The target is a YokE-like PH domain-containing protein from Lactobacillaceae.

Target sequence: MAKQSTENVERLREIENQMDRAGVSDLFGTKKEVKALPTILDVEETIIYATSGIVGTGTVLVVVTDKRLLFVDRGLIYGTNFREIPFSKINAVNYSTRLLLADISIDNGANTTKIDNVNKKTAPIFVDKLKGAIASFQDNANSPVNASSSNSLADELTKLSGLKDAGILTEDEFNQQKAKLLNN

Starting minibinder: SPPLIEFKTFDELARYMAALIEKLGFTKLEAYRMAAAVSGYSPDDPEVIEELRQIYDHYERNQ

Here is the predicted structure of the unmutated complex.
């Protein structure tokens, strides 16, 4: 119990440091939700960006991590509620600005989630960071090592063989490149 | 017009309005109008006043 409380305090400090380094500057109305993050995030999960806003009638902390979009709401009375949208389910992210405020829209196929009352200066940064995090997540999931072991390798070997047949590569150069592809 | 006060966060802006209300006896509308003016907006622009009301209401809710 005391050891877990100490670990949560240290985890919270690291989370707050990650937010500061990311340039998170306006968590207006969501300080309680930030304190809940140690119990919600995976141990190695990192924060890319965050903002506060209103979803429906409730104040939420909206967090971009290295693998998902989180909506954290401490509720009216007790406990912590959260909802996630996995990056693979986000179809579109947009924002619109007014004079001081902005709205962010996240389309996840069946629904559009609107985050209202976002700081106008924060919304474009949030959208950029979210799009970047989705792209990075997809690139890691589709890396040549993970995704291409059968099809991409076969295509590369076919191209390499064609270069040899055309006389562009010698047999030795072909064998060196072939070994490089198979050992990659 | 150029702002007299540049607020970097909604927390700072809301605390300014709260101080006008709590310490100087402003009504909420007077505080919104003052915040608009010092931020470089027209205190008569209903869109700015409504947005300031939403910011202050959010702050109040979380005190």
């Amino acid at each position: 119990m005391a050891k877990q409380s100490t670990e949560n305090v240290e985890r919270l400090r690291e989370i707050e440091n990650q937010m500061d380094r990311a340039g998170v500057s306006d968590l207006f109305g969501t300080k309680k939700e930030v304190k809940a993050l140690p119990t919600i995030l995976d141990v190695e999960e990192t924060i890319i960006y965050a903002t506060s806003g209103i979803v429906g009638t409730g104040t939420v902390l909206v967090v971009v991590t290295d693998k998902r979009l989180l909506f954290v709401d401490r509720g009216l009375i007790y406990g912590t509620n959260f909802r996630e949208i996995p990056f693979s389910k986000i179809n579109a992210v947009n924002y619109s600005t007014r004079l001081l405020l902005a709205d962010i829209s996240i389309d996840n196929g069946a629904n559009t989630t609107k985050i209202d009352n976002v700081n106008k200066k924060t919304a474009p940064i949030f959208v950029d960071k979210l799009k970047g995090a989705i792209a990075s997540f997809q690139d890691n999931a589709n890396s040549p090592v993970n995704a291409s072991s059968s099809n991409s390798l076969a295509d590369e070997l076919t191209k390499l063989s064609g270069l040899k047949d055309a006389g562009i590569l010698t047999e030795d150069e072909f064998n060196q490149q072939k070994a490089k592809l198979l050992n990659n | 017009s150029p702002p007299l006060i540049e607020f970097k966060t909604f927390d700072e802006l809301a605390r300014y309005m709260a101080a006008l209300i709590e310490k100087l006896g402003f009504t909420k509308l007077e505080a919104y109008r003052m915040a608009a003016a010092v931020s470089g907006y027209s205190p008569d622009d209903p869109e700015v006043i409504e947005e300031l009301r939403q910011i202050y209401d959010h702050y109040e809710r979380n005190q």

Every structure and every effect on binding here is a computational prediction, not an experimental measurement.

## Leu52Tyr and His58Leu

We begin in the binder's third helix, with Leu52Tyr and His58Leu. Leu52 rests on the target's Leu100, while His58 lies against target Phe28, Ile54 and Thr59 and hydrogen-bonds to that threonine.

The variant ranks worse, so the starting sequence remains our working design. Tyr52 still reaches Leu100, but Leu58 loses Thr59, and binder Tyr41 loses its hydrogen bond to the backbone of target Leu99. Leucine's side chain cannot hydrogen-bond, which may be the cost, though we can't separate the two mutations.

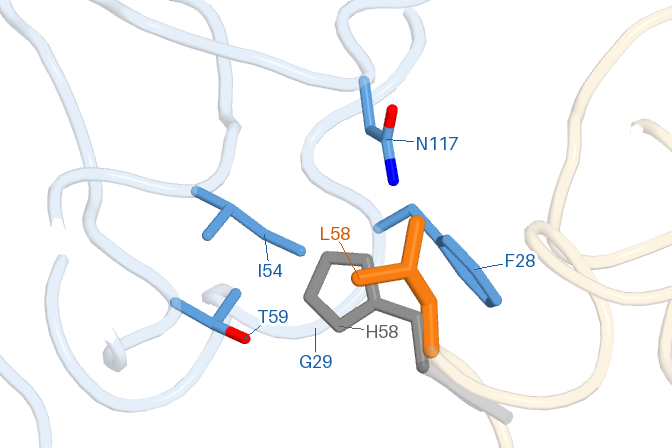
His58Leu, with the old side chain gray, the new one orange, and target Phe28, Gly29, Ile54, Thr59 and Asn117 blue. In every panel, a dashed line is a polar contact in that particular model; the discussion ignores those that don't recur across predictions.

## Tyr41Asn and His58Tyr

Next we pair Tyr41Asn with His58Tyr. Tyr41, in a binder loop, touches target Leu100 besides bonding to the Leu99 backbone. His58, as we saw, bonds to target Thr59.

Computed binding goes down sharply, and the binder has no reliable placement. Asparagine may be too short, or tyrosine too bulky, but we have no contacts to check either idea against.

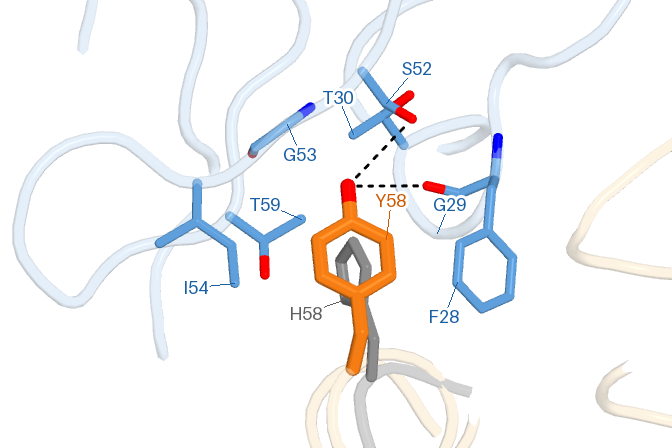
His58Tyr among target residues including Phe28, Ile54 and Thr59.

## Phe10Asp and Glu51Tyr

Now consider Phe10Asp, in the first helix, with Glu51Tyr, in the third. Phe10 nestles against target Phe28, Leu101 and Asn119, and its backbone bonds to Asp26. Glu51 lies along the target loop from Arg98 to Leu101, hydrogen-bonding to the backbone of Leu99, Leu100 and Leu101.

This pair is strongly disfavored by the calculation, which settles on no trustworthy complex. Putting a charge among greasy side chains could be responsible, and so could removing the carboxylate from that loop.

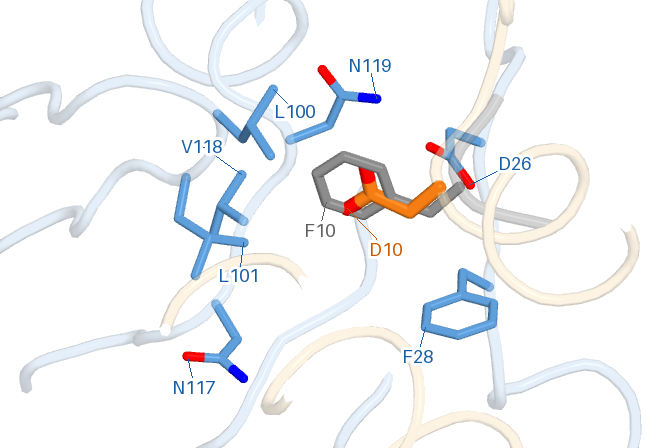
Phe10Asp, laid onto the earlier design's pose, near target Asp26, Phe28, Leu101 and Asn119.

## Phe10Trp and Glu51Ser

At the same positions, Phe10Trp enlarges the ring that meets target Phe28 and Leu101, and Glu51Ser shortens the side chain that holds the target's loop backbone.

Predicted affinity is far lower, and the binding geometry is uncertain. Keeping an aromatic at 10 and a polar group at 51 is evidently not enough, although either mutation could account for the drop.

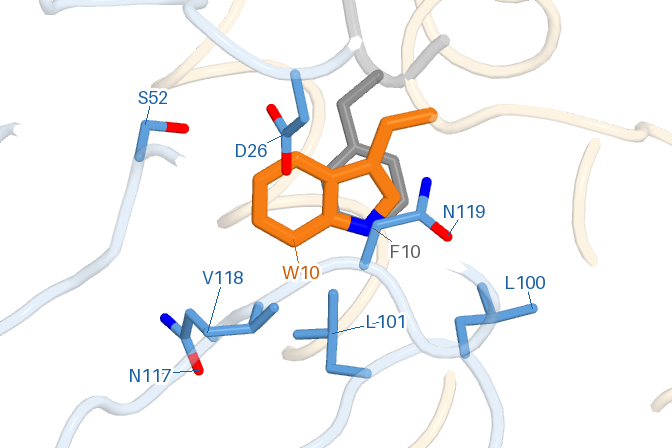
Phe10Trp with target residues including Asp26, Leu100, Leu101 and Asn119.

## Glu51Ala

Glu51Ala comes alone, trimming to a methyl group the binder side chain that bonds to target Leu99, Leu100 and Leu101.

It ranks far worse, with no convincing docked arrangement. This time we can assign the loss to position 51. A carboxylate is well suited to accepting hydrogen bonds from consecutive backbone NH groups, so this glutamate probably anchors the binder.

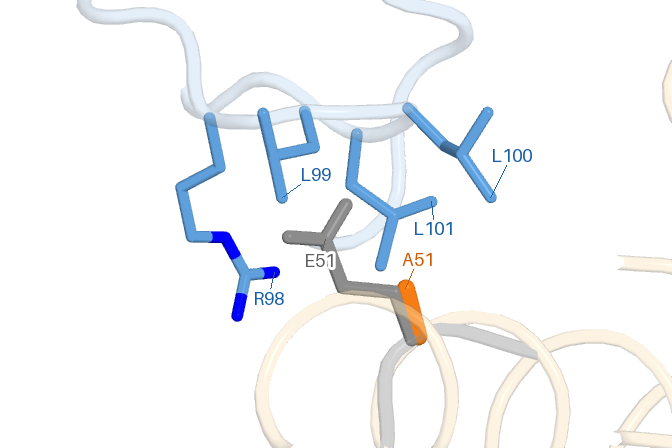
Glu51Ala, superimposed on the earlier design's pose, beside target Arg98 through Leu101.

## Gln54Glu

One helical turn along, Gln54Glu adds a negative charge with little change of shape. The glutamine leans on target Leu101.

Computed binding goes up, and this becomes the working design. Glu54 keeps Leu101, forms a salt bridge with target Arg98, and makes a backbone hydrogen bond to target Asn117. Some contacts slip elsewhere, including the binder's Tyr41 hydrogen bond, but pairing with the positive arginine seems to outweigh that.

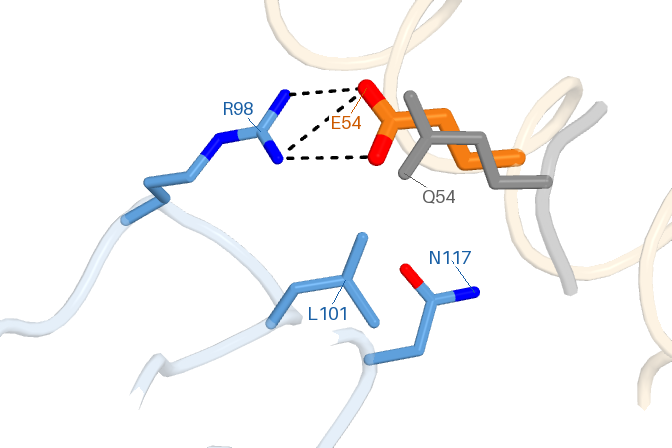
Gln54Glu with target Arg98, Leu101 and Asn117.

## Glu51Asp

Glu51Asp keeps the charge and removes one methylene. In the working design, Glu51 has a salt bridge to target Arg98 along with its bonds to the loop backbone.

Predicted affinity is lower, so glutamate stays. Asp51 retains the salt bridge and the bonds to target Leu99 and Leu100, but misses the one to Leu101. Reach apparently matters here as well as charge.

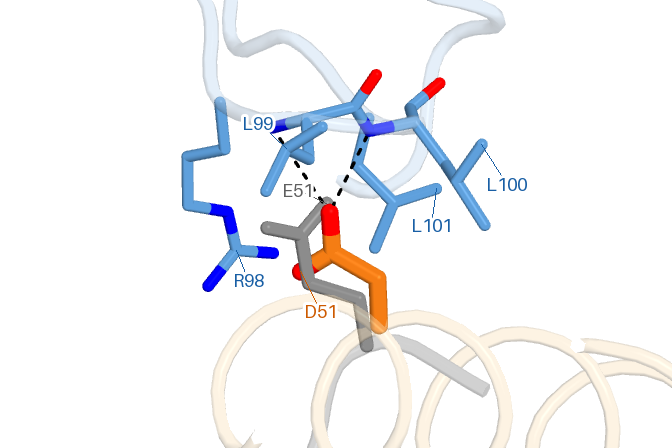
Glu51Asp beside target Arg98, Leu99, Leu100 and Leu101.

## Glu12Gln

Back in the first helix, Glu12Gln neutralizes a binder residue that has no consistent contact with the target.

The ranking is essentially unchanged, and the mutation is not carried forward. Glutamine finds no lasting partner either, which presumably explains why the charge matters so little.

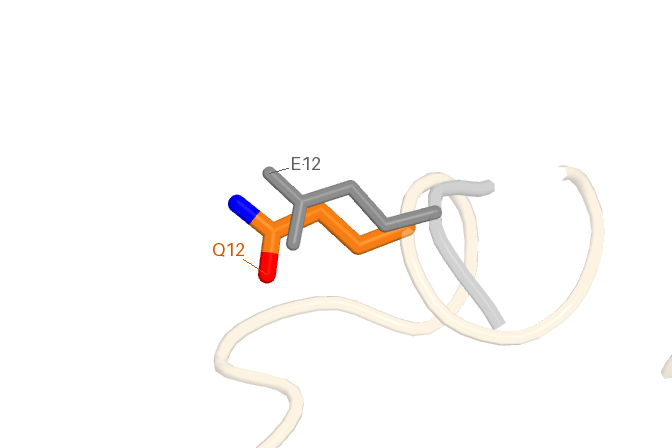
Glu12Gln, with no target residue near enough to draw.

## Tyr59Gln

Toward the end of the third helix, Tyr59Gln exchanges a ring that rests on target Phe28 for a flexible amide.

The calculation disfavors it heavily, and we keep tyrosine. Gln59 still touches Phe28, but hydrogen bonds from binder Glu54 to target Asn117 and from binder Asn62 to target Arg74 disappear. A broad aromatic face likely covers phenylalanine much better than an amide does, and may help position the helix.

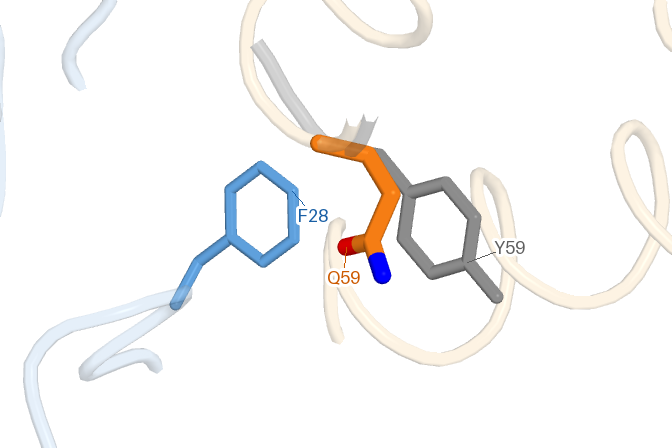
Tyr59Gln next to target Phe28.

## His58Gln

Next door, His58Gln also trades a ring for an amide. The histidine currently touches target Phe28 and Ile54 and bonds to Thr59.

This variant ranks far better and becomes the working design, with Glu54 retained. Gln58 preserves those contacts and adds a hydrogen bond to target Asn117. Binder Tyr41 regains its hydrogen bond and binder Ile55 meets Phe28, while the hydrogen bonds from Glu54 and Asn62 go. Glutamine's flexible donor and acceptor plausibly bridge Thr59 and Asn117 in a way the rigid ring does not.

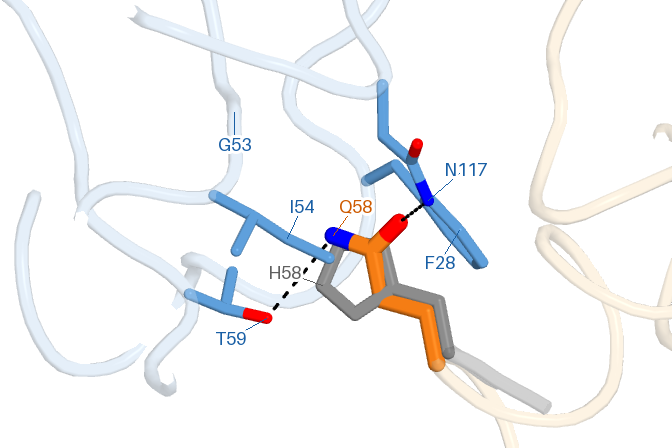
His58Gln with target Phe28, Gly53, Ile54, Thr59 and Asn117.

## Asp11Ala and Glu51Phe

Asp11Ala and Glu51Phe make two binder acids nonpolar. Asp11, in the first helix, only grazes target Asp26 and Phe28, whereas Glu51 engages target Arg98 and the adjoining backbone.

Computed binding falls steeply, leaving no dependable complex to inspect. Given what alanine did at 51, losing that carboxylate is a likely cause. The effect of Asp11Ala itself remains unknown.

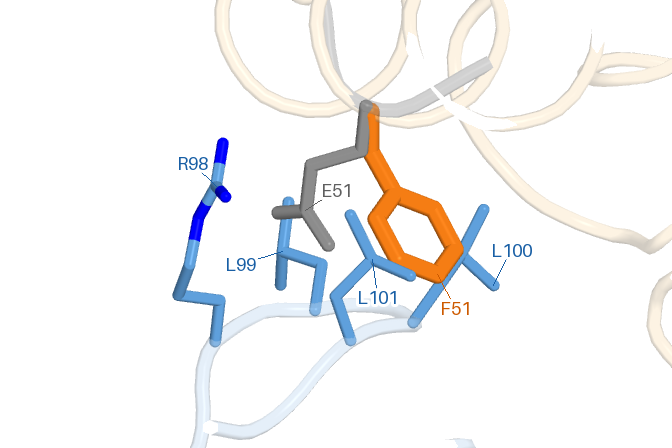
Glu51Phe, placed on the earlier design's pose, alongside target Arg98 through Leu101.

## Ile55Leu

Ile55Leu moves a branch point in the middle of the third helix, where isoleucine contacts target Phe28, Leu100 and Leu101.

Predicted affinity stays about level, so the working design is unchanged. Leu55 touches only Phe28. The contacts don't explain why giving up the target leucines costs so little, though leucine's greater preference for helices might compensate.

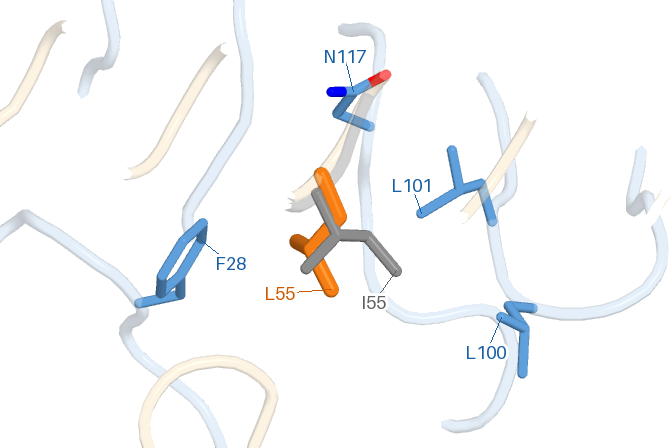
Ile55Leu with target Phe28, Leu100, Leu101 and Asn117.

## Val48Ile and Ile55Leu

Now Ile55Leu comes with Val48Ile. Val48, earlier in the same helix, touches target Leu100, and Ile55 spans target Phe28, Leu100 and Leu101.

The combination is favored by the calculation, and both mutations join the working design. Ile48 reaches target Leu99 as well as Leu100, Leu55 again meets only Phe28, and binder Glu51 stops packing against Leu100. Since Ile55Leu alone was neutral, the extra nonpolar reach at 48 probably supplies the gain, but we can't tell whether it needs Leu55.

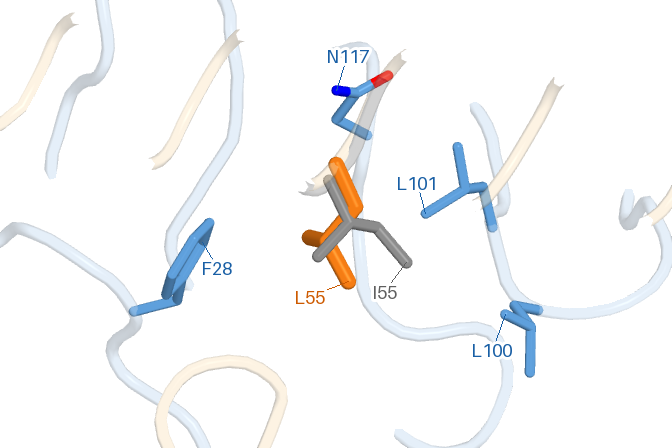
Ile55Leu in the double variant, near target Phe28, Leu100, Leu101 and Asn117.

## Ala14Trp

Ala14Trp puts a large ring system in the first helix, where alanine's methyl group sits against target Phe28.

The variant ranks worse, and alanine stays. Trp14 merely brushes Phe28, and binder Glu54 loses contact with target Leu101. The space seems to fit a small group, so a larger hydrophobic side chain brings no closer packing.

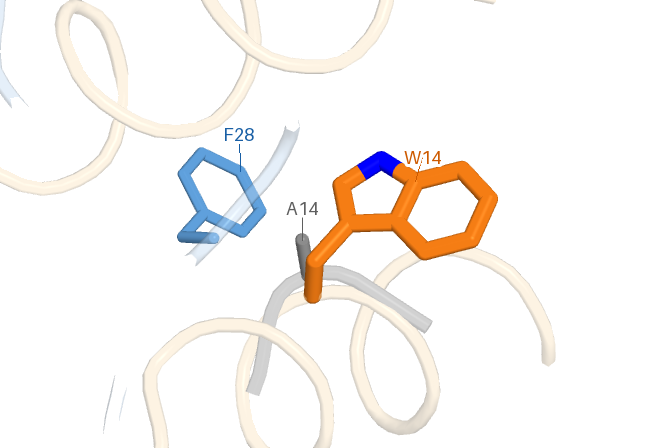
Ala14Trp beside target Phe28.

## Asp11Phe

A turn away, Asp11Phe replaces an acid with an aromatic ring. In the present working design, Asp11 lies against target Phe28.

Predicted affinity is much lower, so we keep aspartate. Phe11 makes only glancing contact with target Asp26 and Phe28. Binder Phe10 gains target Leu100, but Ala14 comes off Phe28 and Glu54 comes off Leu101. The ring may disturb how the first helix sits, and aspartate may also stabilize that helix's amino end.

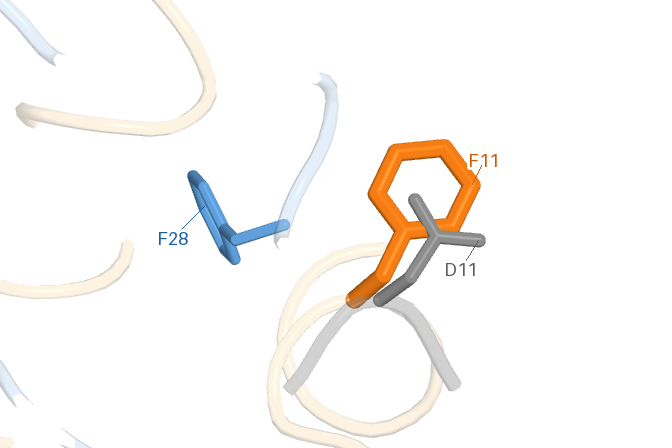
Asp11Phe near target Phe28.

## Glu51Ile and Gln58Ser

Glu51Ile and Gln58Ser change two polar residues of the third helix. Glu51 holds target Arg98 and the loop backbone, while Gln58 touches target Phe28 and Ile54 and bonds to Thr59 and Asn117.

The pair ranks far worse and is set aside, with no credible binding mode. Isoleucine cannot replace the carboxylate's bonds, and serine is probably too short to bridge, though their separate effects are unresolved.

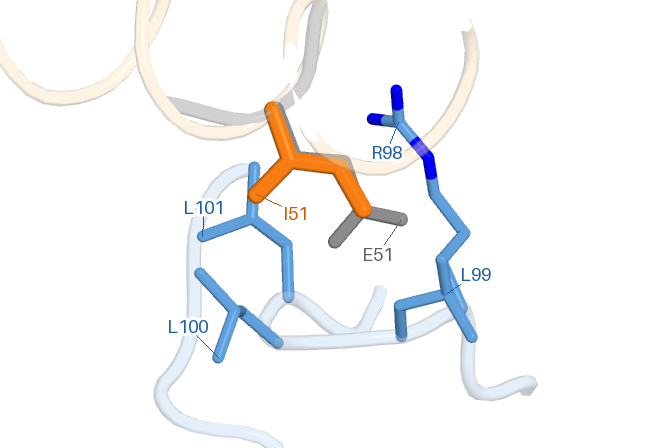
Glu51Ile with target Arg98, Leu99, Leu100 and Leu101.

## What this target wants

The best design overall carries Val48Ile, Gln54Glu, Ile55Leu and His58Gln. It ranks far better than the start, and its interface is predicted with confidence.

Final sequence: SPPLIEFKTFDELARYMAALIEKLGFTKLEAYRMAAAVSGYSPDDPEIIEELRELYDQYERNQ

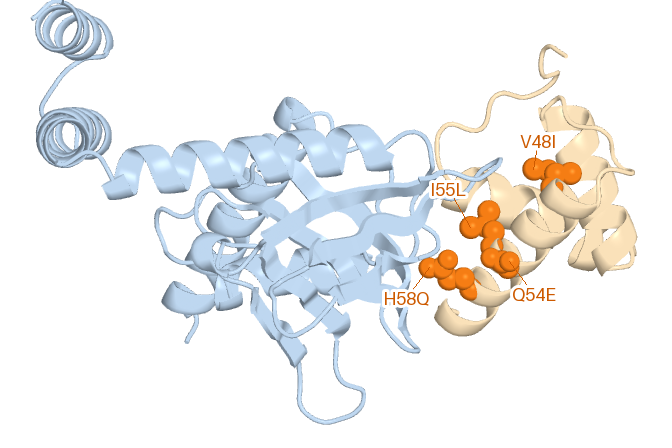
The whole final complex, with the target pale blue, the binder pale orange, and side chains that differ from the start as orange spheres.

So what do the predictions favor? First, they favor polar side chains with suitable reach along the binder's third helix: glutamate at 51 for the backbone of target Leu99 to Leu101, glutamate at 54 for target Arg98, and glutamine at 58 between target Thr59 and Asn117.

Second, they favor well-fitted nonpolar packing. Around target Phe28, that means tyrosine at binder position 59, a small alanine at 14, and leucine or isoleucine at 55. Against target Leu99 and Leu100, it means isoleucine at 48, at least alongside Leu55. Binder Phe10, Tyr41 and Leu52 also line the interface, but they change only in paired mutations, so their individual importance is uncertain.

Finally, the predictions argue against shortening or removing the acid at 51, trading the ring at 59 for an amide, and putting bulky aromatics at 11 or 14.